# A nanobody against an L7Ae family protein

The target is a ribosomal protein L7Ae family member from Candidatus Dojkabacteria, possibly a single domain of it.

Target sequence: MSETKTKENNKHVPMRTCIVMHKKLPKSELLRIVKTEDGKVSVDLKGKLKGRGANIIPEVAVFEQAIKKGMFERALKLGHKFSPAEVESLKEEFLDALEERKFRPKNKPVSIRVDKEDLEKIQS

Starting nanobody: EVQLVESGGGLVQAGGSLGLSCSASGLIFSDNIFGWYRQAPGKQREFVARITSDDVTKYADTVKGRFTISRDNAKNTVYLQMNSLKPEDTAVYYCSSLDLNSRSYWGQGTLVTVSS

A model of the two together, with the target as the first chain:
């Protein structure tokens, strides 16, 4: 007996989990950080970079918490702590990605609020 | 309520200098990243400069070496010092802020006109 019930024409929405807030959100609402094959850690704005990825809610406080608690190092299995220069480079890429989203056609703002107090409770 | 108020715009001769200020209220100034954007007639708004809460700066290539962004946390004020001005710098200049939740706030803008 085949299943012949009317199906909703809903599009599948890919979901990912923020490594800092542990919230499951649509992939389009998160920013992917990737360790590429050469070992460099980069922001993957278009979702095309190959490598181990970690997703975050694209908020400054979330990024800062991930840096402070070493969450990228653990999630990406780096085997070392970021140097100050690597942090500065990644932060610049992160801020550039936020700016790119402001000017991209049809982008929607992130609707999730993250309180500073909630971030202070997060452990890596 | 967050308010950003730009001041210091005006008419200036090419090769001259002008300092802009942006007074911020209703936000935690030290937590915010600030920027300057500009919009020339008939053009899209474009990035000019950004300064993080740690005083790390970035500039558009078209203004590098001529413009300096700075911040004074005690006065809740962001500055844009513009030197060696060109007619191409004529635009409405907007101050912006980016809070910890990546929400953006904008000022009303201040007009800078650079005459030849």
């Amino acid at each position: 007996m085949s299943e012949t019930k009317t199906k909703e024409n809903n599009k599948h929405v890919p979901m990912r989990t923020c490594i800092v807030m542990h919230k499951k959100l649509p992939k389009s609402e998160l920013l992917r950080i990737v360790k590429t094959e050469d070992g460099k850690v980069s922001v993957d704005l278009k979702g095309k970079l190959k490598g181990r990825g970690a997703n975050i809610i694209p908020e400054v406080a979330v990024f800062e918490q991930a840096i402070k608690k070493g969450m990228f190092e653990r999630a990406l299995k780096l085997g070392h702590k970021f140097s100050p220069a690597e942090v500065e480079s990644l932060k610049e890429e992160f801020l550039d990605a936020l700016e790119e989203r402001k000017f991209r056609p049809k982008n929607k703002p992130v609707s999730i609020r993250v309180d500073k107090e909630d971030l202070e409770k997060i452990q890596s | 309520e967050v308010q950003l108020v730009e001041s210091g715009g005006g008419l200036v001769q090419a090769g001259g200098s002008l300092g802009l200020s942006c007074s911020a209220s209703g936000l935690i100034f030290s937590d915010n990243i600030f920027g300057w954007y500009r919009q020339a007639p008939g053009k899209q708004r474009e990035f000019v400069a950004r300064i993080t809460s740690d005083d790390v700066t970035k500039y558009a290539d078209t203004v590098k070496g001529r413009f300096t962004i700075s911040r004074d946390n005690a006065k809740n004020t962001v500055y844009l010092q513009m030197n060696s001005l060109k007619p191409e710098d004529t635009a409405v200049y907007y101050c912006s802020s980016l809070d910890l939740n990546s929400r953006s706030y904008w000022g009303q803008g201040t007009l800078v006109t650079v005459s030849s």

Numbering is sequential along each chain, not by an antibody scheme. All structures and binding outcomes here come from computation, not measurement.

The binder's CDR3 lies against target residues Pro58 to Ala61, making several backbone hydrogen bonds, and reaches toward Arg113, Val114 and Lys116. In CDR1, Asp31 pairs with target Lys116, while Ile33 rests on target Val60 and Leu95. CDR2 residues Arg50 and Lys58 meet acidic groups on a target helix, and framework residues Tyr37 and Phe47 contact target Phe103 and Glu99.

Each mutant is built from, and compared with, the incumbent, the best binder so far.

## 1. p.Arg103Glu

Arg103, in CDR3, sits near the like charge of target Arg113. With glutamate here, affinity will probably decrease. The mutant has no reliable pose, so the incumbent stays. Removing a repulsion would seem helpful, and the contacts leave the loss unexplained.

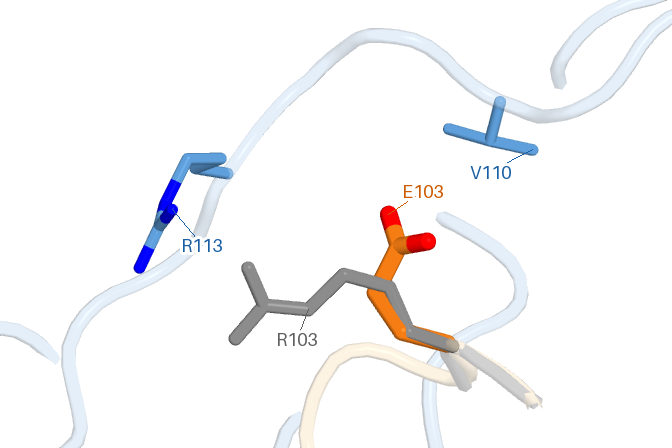
Target Val110 and Arg113 surround p.Arg103Glu, overlaid on the earlier pose, with the old side chain gray, the new one orange and target residues blue. Here and below, any dashes link polar atoms that lie close in one sampled model; only those that persist from model to model count as bonds in the text.

## 2. p.Arg50Tyr and p.Ser102Leu

Arg50 rests on target Leu95 and forms salt bridges with Asp96 and Glu99. CDR3's Ser102 hydrogen-bonds to the target backbone at Pro58 and Val60. The pair seems, in prediction, to hurt binding badly, and no convincing complex emerges. Both mutations remove polar links, so either could be responsible.

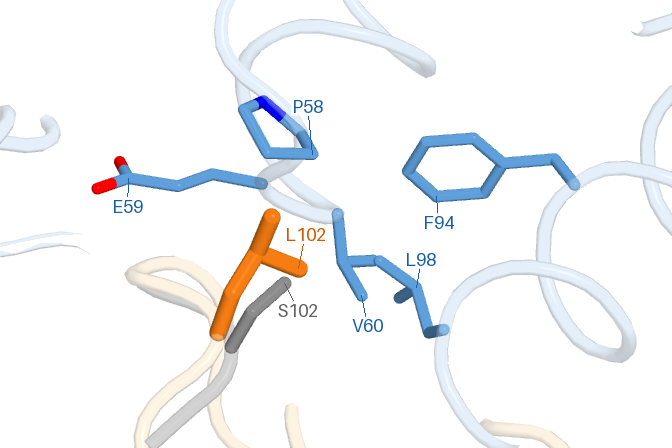
The p.Ser102Leu mutation is overlaid on the earlier pose near target Pro58, Val60 and Leu98.

## 3. p.Leu100His

Leu100, in CDR3, bonds backbone to backbone with target Val60 and Ala61, and its side chain touches Ala61 and Lys116. Against the incumbent, the mutant is predicted to bind more weakly. Its placement is uncertain; a polar ring may suit this site less well than an aliphatic group.

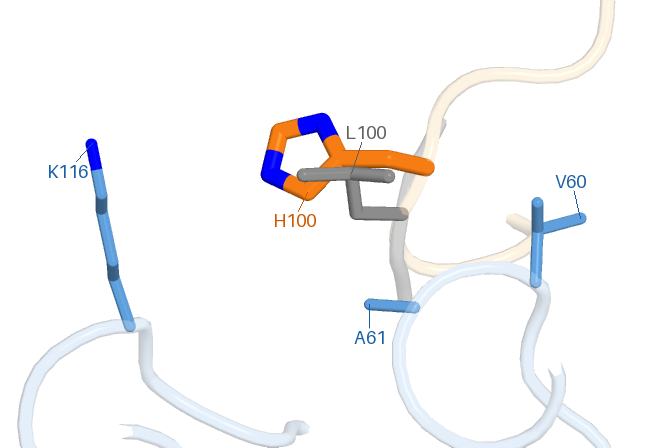
Target Val60, Ala61 and Lys116 flank p.Leu100His.

## 4. p.Asp31Thr and p.Leu100Phe

Asp31 supplies the salt bridge to target Lys116, which Leu100 also touches. As a result of these mutations, much predicted affinity is lost, along with any dependable pose. Threonine gives up the charge and phenylalanine adds bulk, but this mutant cannot separate their effects.

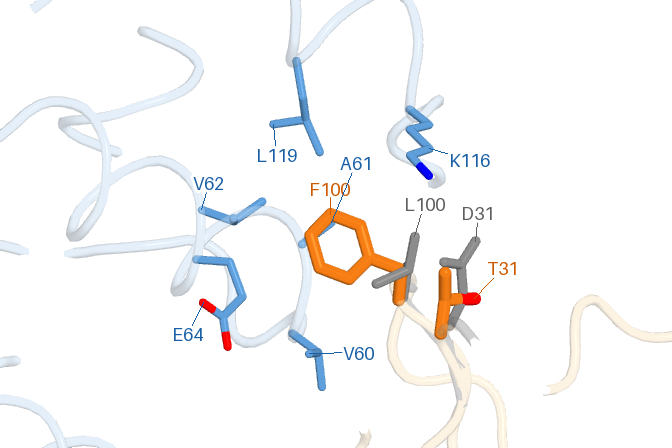
The p.Leu100Phe and p.Asp31Thr mutations are overlaid on the earlier pose beside target Ala61 and Lys116.

## 5. p.Leu100Phe

Leu100, lying against target Ala61 and Lys116, now changes alone. The model estimates that binding is greatly diminished, again without a settled pose. Phenylalanine thus suffices for a large loss. As with histidine, a rigid ring may disturb the neighboring backbone bonds.

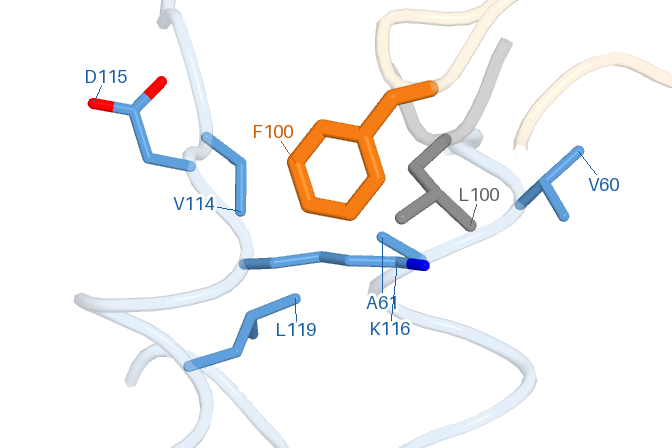
Target Val60, Ala61 and Lys116 border p.Leu100Phe.

## 6. p.Thr52Trp and p.Asn101Tyr

Thr52, in CDR2, only grazes target Leu95. Asn101, in CDR3, hydrogen-bonds to target Glu59 and the backbone of Val114. With both mutations in place, the target is predicted to be better engaged, and the mutant becomes the incumbent.

Trp52 spreads across target Phe63, Glu64, Lys91 and Leu95, whereas Tyr101 merely brushes Glu59. The pose shifts: binder Arg50 and Lys58 release target Asp96, and Arg50 pairs with Glu92. Binder Ser53 and Ser102 gain hydrogen bonds to target Glu64 and Glu59, respectively, while Ile33 leaves target Leu95. Burial of the large indole is a plausible cause, although neither mutation is tested alone.

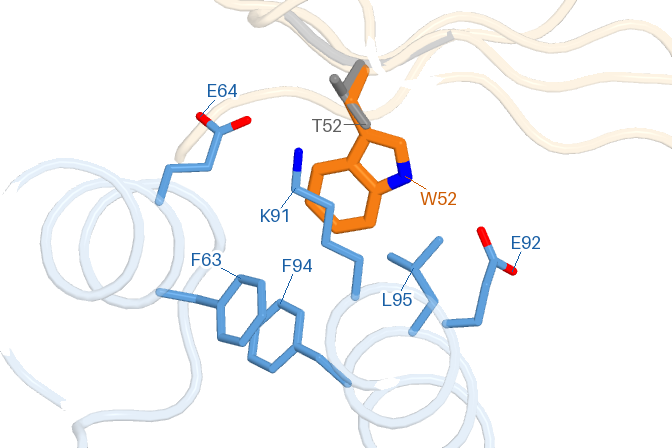
Target Phe63, Glu64, Lys91 and Leu95 surround p.Thr52Trp, with the old binder overlaid on the new pose.

## 7. p.Ser53Thr, p.Lys58Ile and p.Ser102Asp

Ser53 bonds to target Glu64, Lys58 lies against target Glu92, and Ser102 bonds to target Glu59 and the Val60 backbone. Affinity will probably fall sharply, and no credible pose is found. Aspartate beside target Glu59 may be repelled, though the other mutations could contribute.

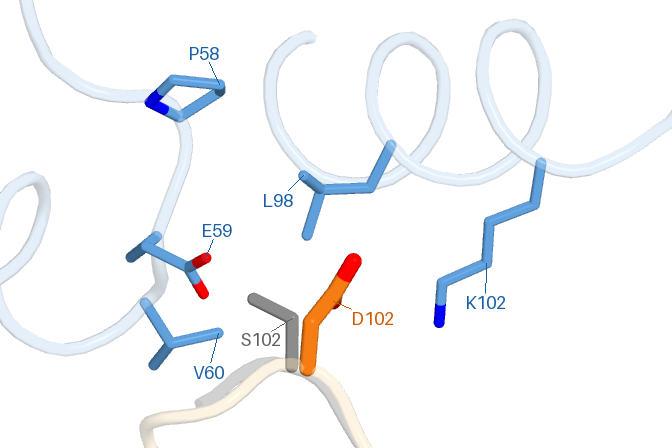
The p.Ser102Asp mutation is overlaid on the earlier pose near target Glu59 and Val60.

## 8. p.Leu100Phe and p.Ser102Arg

Leu100 now holds target Ala61 through backbone and side chain, while Ser102 bonds to target Glu59 and Val60. The combination appears very harmful to modelled binding, leaving the pose unresolved. Phenylalanine was already costly alone, so little can be concluded about arginine.

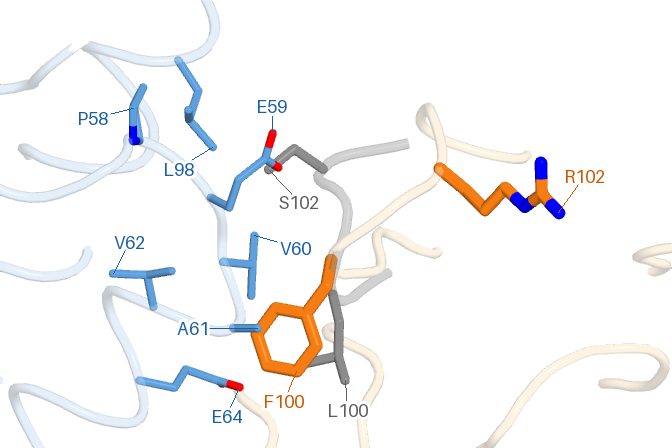
The p.Ser102Arg and p.Leu100Phe mutations are overlaid on the earlier pose along target Pro58 to Val62.

## 9. p.Asp99Trp

Asp99, in CDR3, makes only glancing contact with target Val60. The mutant is expected to bind far more weakly than the incumbent and has no trustworthy pose. Sparse contact need not mean spare room: tryptophan may crowd the interface or reshape the loop.

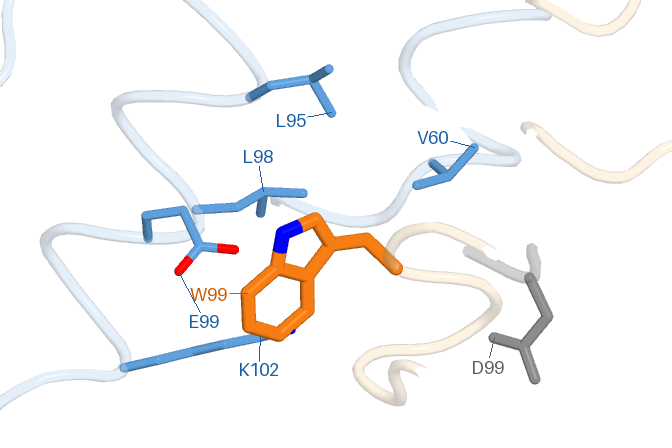
The p.Asp99Trp mutation is overlaid on the earlier pose near target Val60, Leu95 and Leu98.

## 10. p.Arg103Glu

In the present incumbent, Arg103 has no persistent target contact. With the mutation, predicted affinity is gained, and it is carried forward. Glu103 forms a salt bridge with target Arg113, although binder Ile33 and Trp52 lose their packing on target Val60 and Glu64, respectively. The same mutation scored as a loss in the starting design; perhaps the shifted pose now allows the charges to pair.

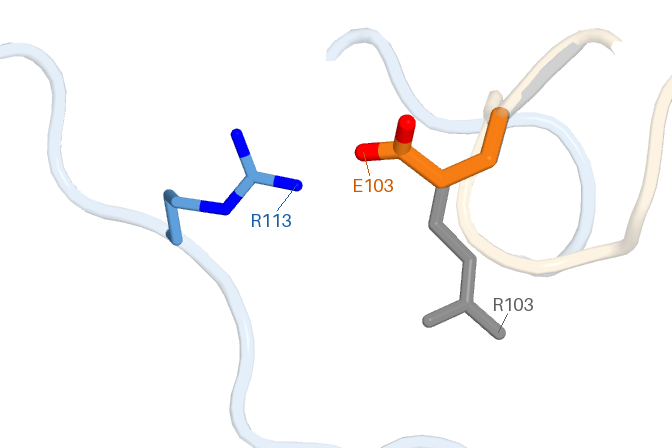
Target Arg113 faces p.Arg103Glu, with the old binder overlaid on the new pose.

## 11. p.Leu100Pro, p.Tyr101Asp and p.Glu103Arg

Leu100 holds target Ala61, Tyr101 now lies on target Lys116 and Leu119, and Glu103 pairs with target Arg113. The model estimates much diminished binding. Pro100 still makes backbone bonds, but loses leucine's packing. Asp101 just reaches target Glu59, and Arg103 again confronts Arg113. Lost packing and like charges probably outweigh binder Ile33's regained contact with target Val60.

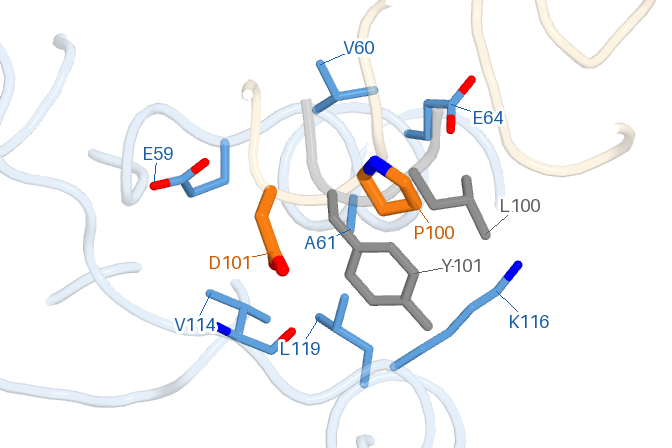
The p.Leu100Pro and p.Tyr101Asp mutations appear among target Glu59, Ala61, Lys116 and Leu119.

## 12. p.Arg50Asn

Arg50 pairs with target Glu92 and rests on Leu95. With asparagine in place, the target is predicted to be less well engaged. Asn50 scarcely reaches Leu95, and binder Val56 and Tyr101 also lose packing. Small gains around target Val60 and Leu98 apparently cannot offset a side chain too short to span the gap.

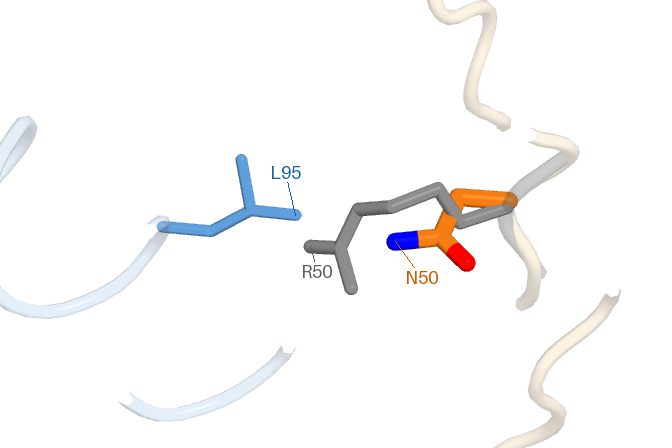
Target Leu95 lies beside p.Arg50Asn, with the old binder overlaid on the new pose.

## 13. p.Trp52Pro and p.Ser102Ala

Trp52 covers target Phe63, Lys91 and Leu95, and Ser102 bonds to target Glu59 and Val60. Affinity will probably drop steeply, and the binder cannot be placed with confidence. Losing either the indole or the hydroxyl could explain this, as could proline's constraint on CDR2.

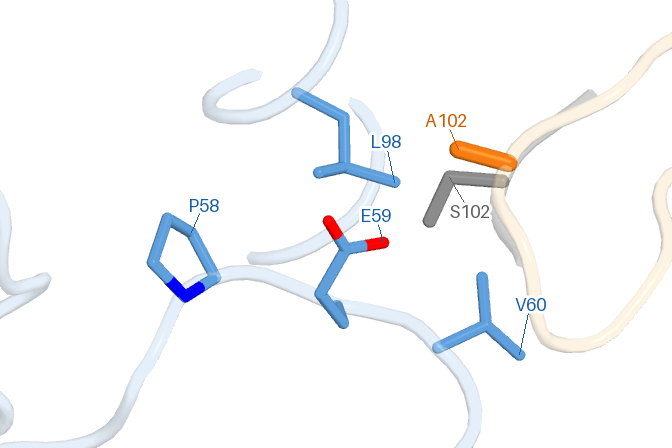
The p.Ser102Ala mutation is overlaid on the earlier pose near target Pro58, Glu59 and Val60.

## 14. p.Asp31Glu, p.Arg50Trp and p.Asp99Asn

Asp31 no longer has a stable contact, Arg50 meets target Glu92 and Leu95, and Asp99 skims target Val60. The trio seems to help predicted binding and becomes the incumbent.

The longer Glu31 reaches target Lys116. Trp50 trades a salt bridge for packing on target Lys91, Glu92 and Leu95, while Asn99 remains peripheral. Binder Ile33 regains target Val60 and Leu95, and Trp52 hydrogen-bonds to target Glu64. Binder Tyr101 leaves target Lys116 and Leu119, and Ser102 releases target Glu59. Broader packing and the restored charge pair may both contribute.

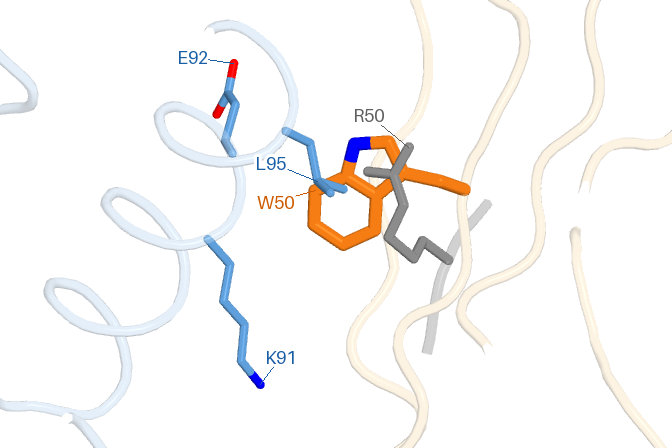
Target Lys91, Glu92 and Leu95 surround p.Arg50Trp.

## 15. p.Trp50Asn

Trp50 lies across target Lys91, Glu92 and Leu95. The mutant is computed to bind more weakly than the incumbent. Asn50 again hardly touches Leu95, binder Ile33 and Leu98 lose packing, and Trp52 loses its bond to target Glu64. Both arginine and tryptophan outperform asparagine here, which suggests that reach matters.

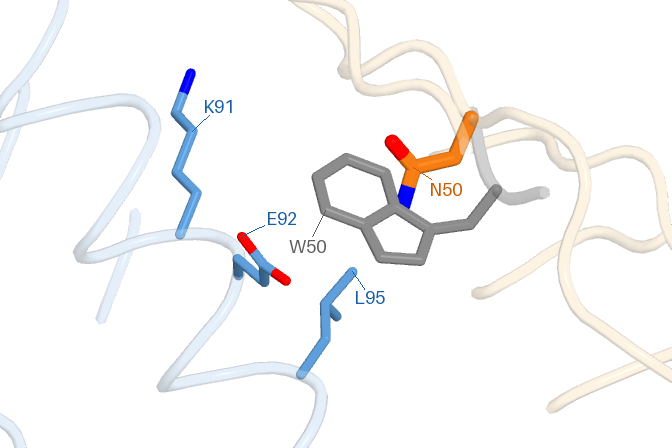
Target Lys91, Glu92 and Leu95 lie opposite p.Trp50Asn.

## 16. p.Asp54Asn and p.Tyr101Phe

Asp54, in CDR2, forms a salt bridge with target Lys91, and Tyr101 now rests on target Arg113. As a result of these mutations, a great deal of predicted affinity is lost, and no firm pose remains. Both look conservative, yet one removes a charge and the other a hydroxyl; their shares are unknown.

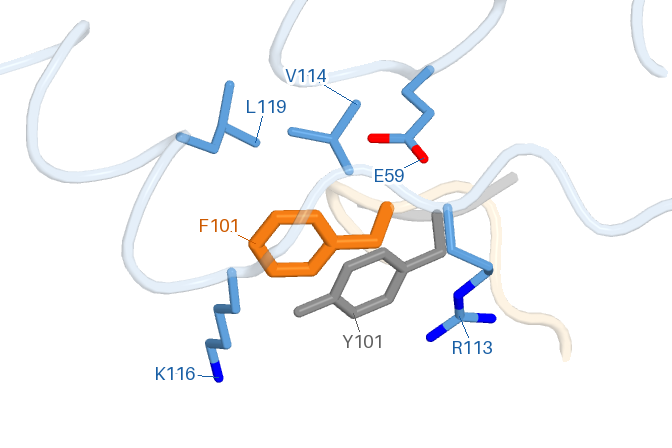
The p.Tyr101Phe mutation appears near target Glu59, Arg113 and Lys116.

## What the target wants from a binder

The best design is mutant 14, with a confidently modelled interface and far better predicted binding than the start. It carries p.Asp31Glu, p.Arg50Trp, p.Thr52Trp, p.Asp99Asn, p.Asn101Tyr and p.Arg103Glu.

Final nanobody: EVQLVESGGGLVQAGGSLGLSCSASGLIFSENIFGWYRQAPGKQREFVAWIWSDDVTKYADTVKGRFTISRDNAKNTVYLQMNSLKPEDTAVYYCSSLNLYSESYWGQGTLVTVSS

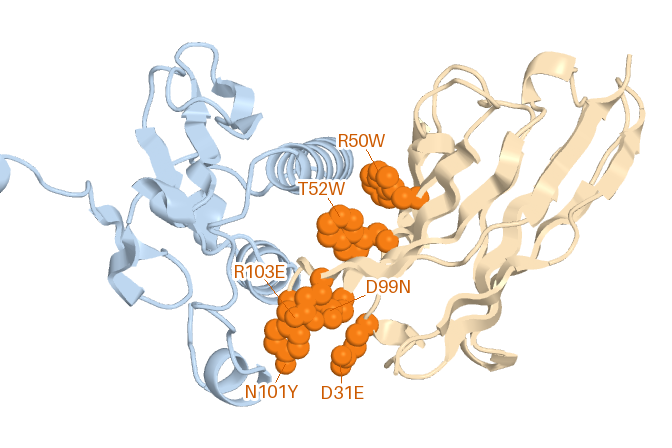
The final complex shows the target in pale blue, the binder in pale orange and side chains that differ from the start as orange spheres.

The predictions favor large side chains at binder positions 50 and 52, where two tryptophans cover the helical face around target Phe63, Lys91 and Leu95, supported by binder Ile33. Complementary charges ring this patch: binder Glu31, Asp54, Lys58 and Glu103 pair with target Lys116, Lys91, Glu92 and Arg113, respectively. The benefit of Glu103 depends on the surrounding design.

In CDR3, the predictions favor keeping Leu100 against target Val60 and Ala61, Tyr101 beside target Arg113, and the small hydroxyl side chain of Ser102 against the target backbone. Every mutant replacing Ser102 fares much worse, though each carries other mutations. The clearest things to avoid are histidine or phenylalanine at binder position 100, tryptophan at 99 and a short side chain such as asparagine at 50.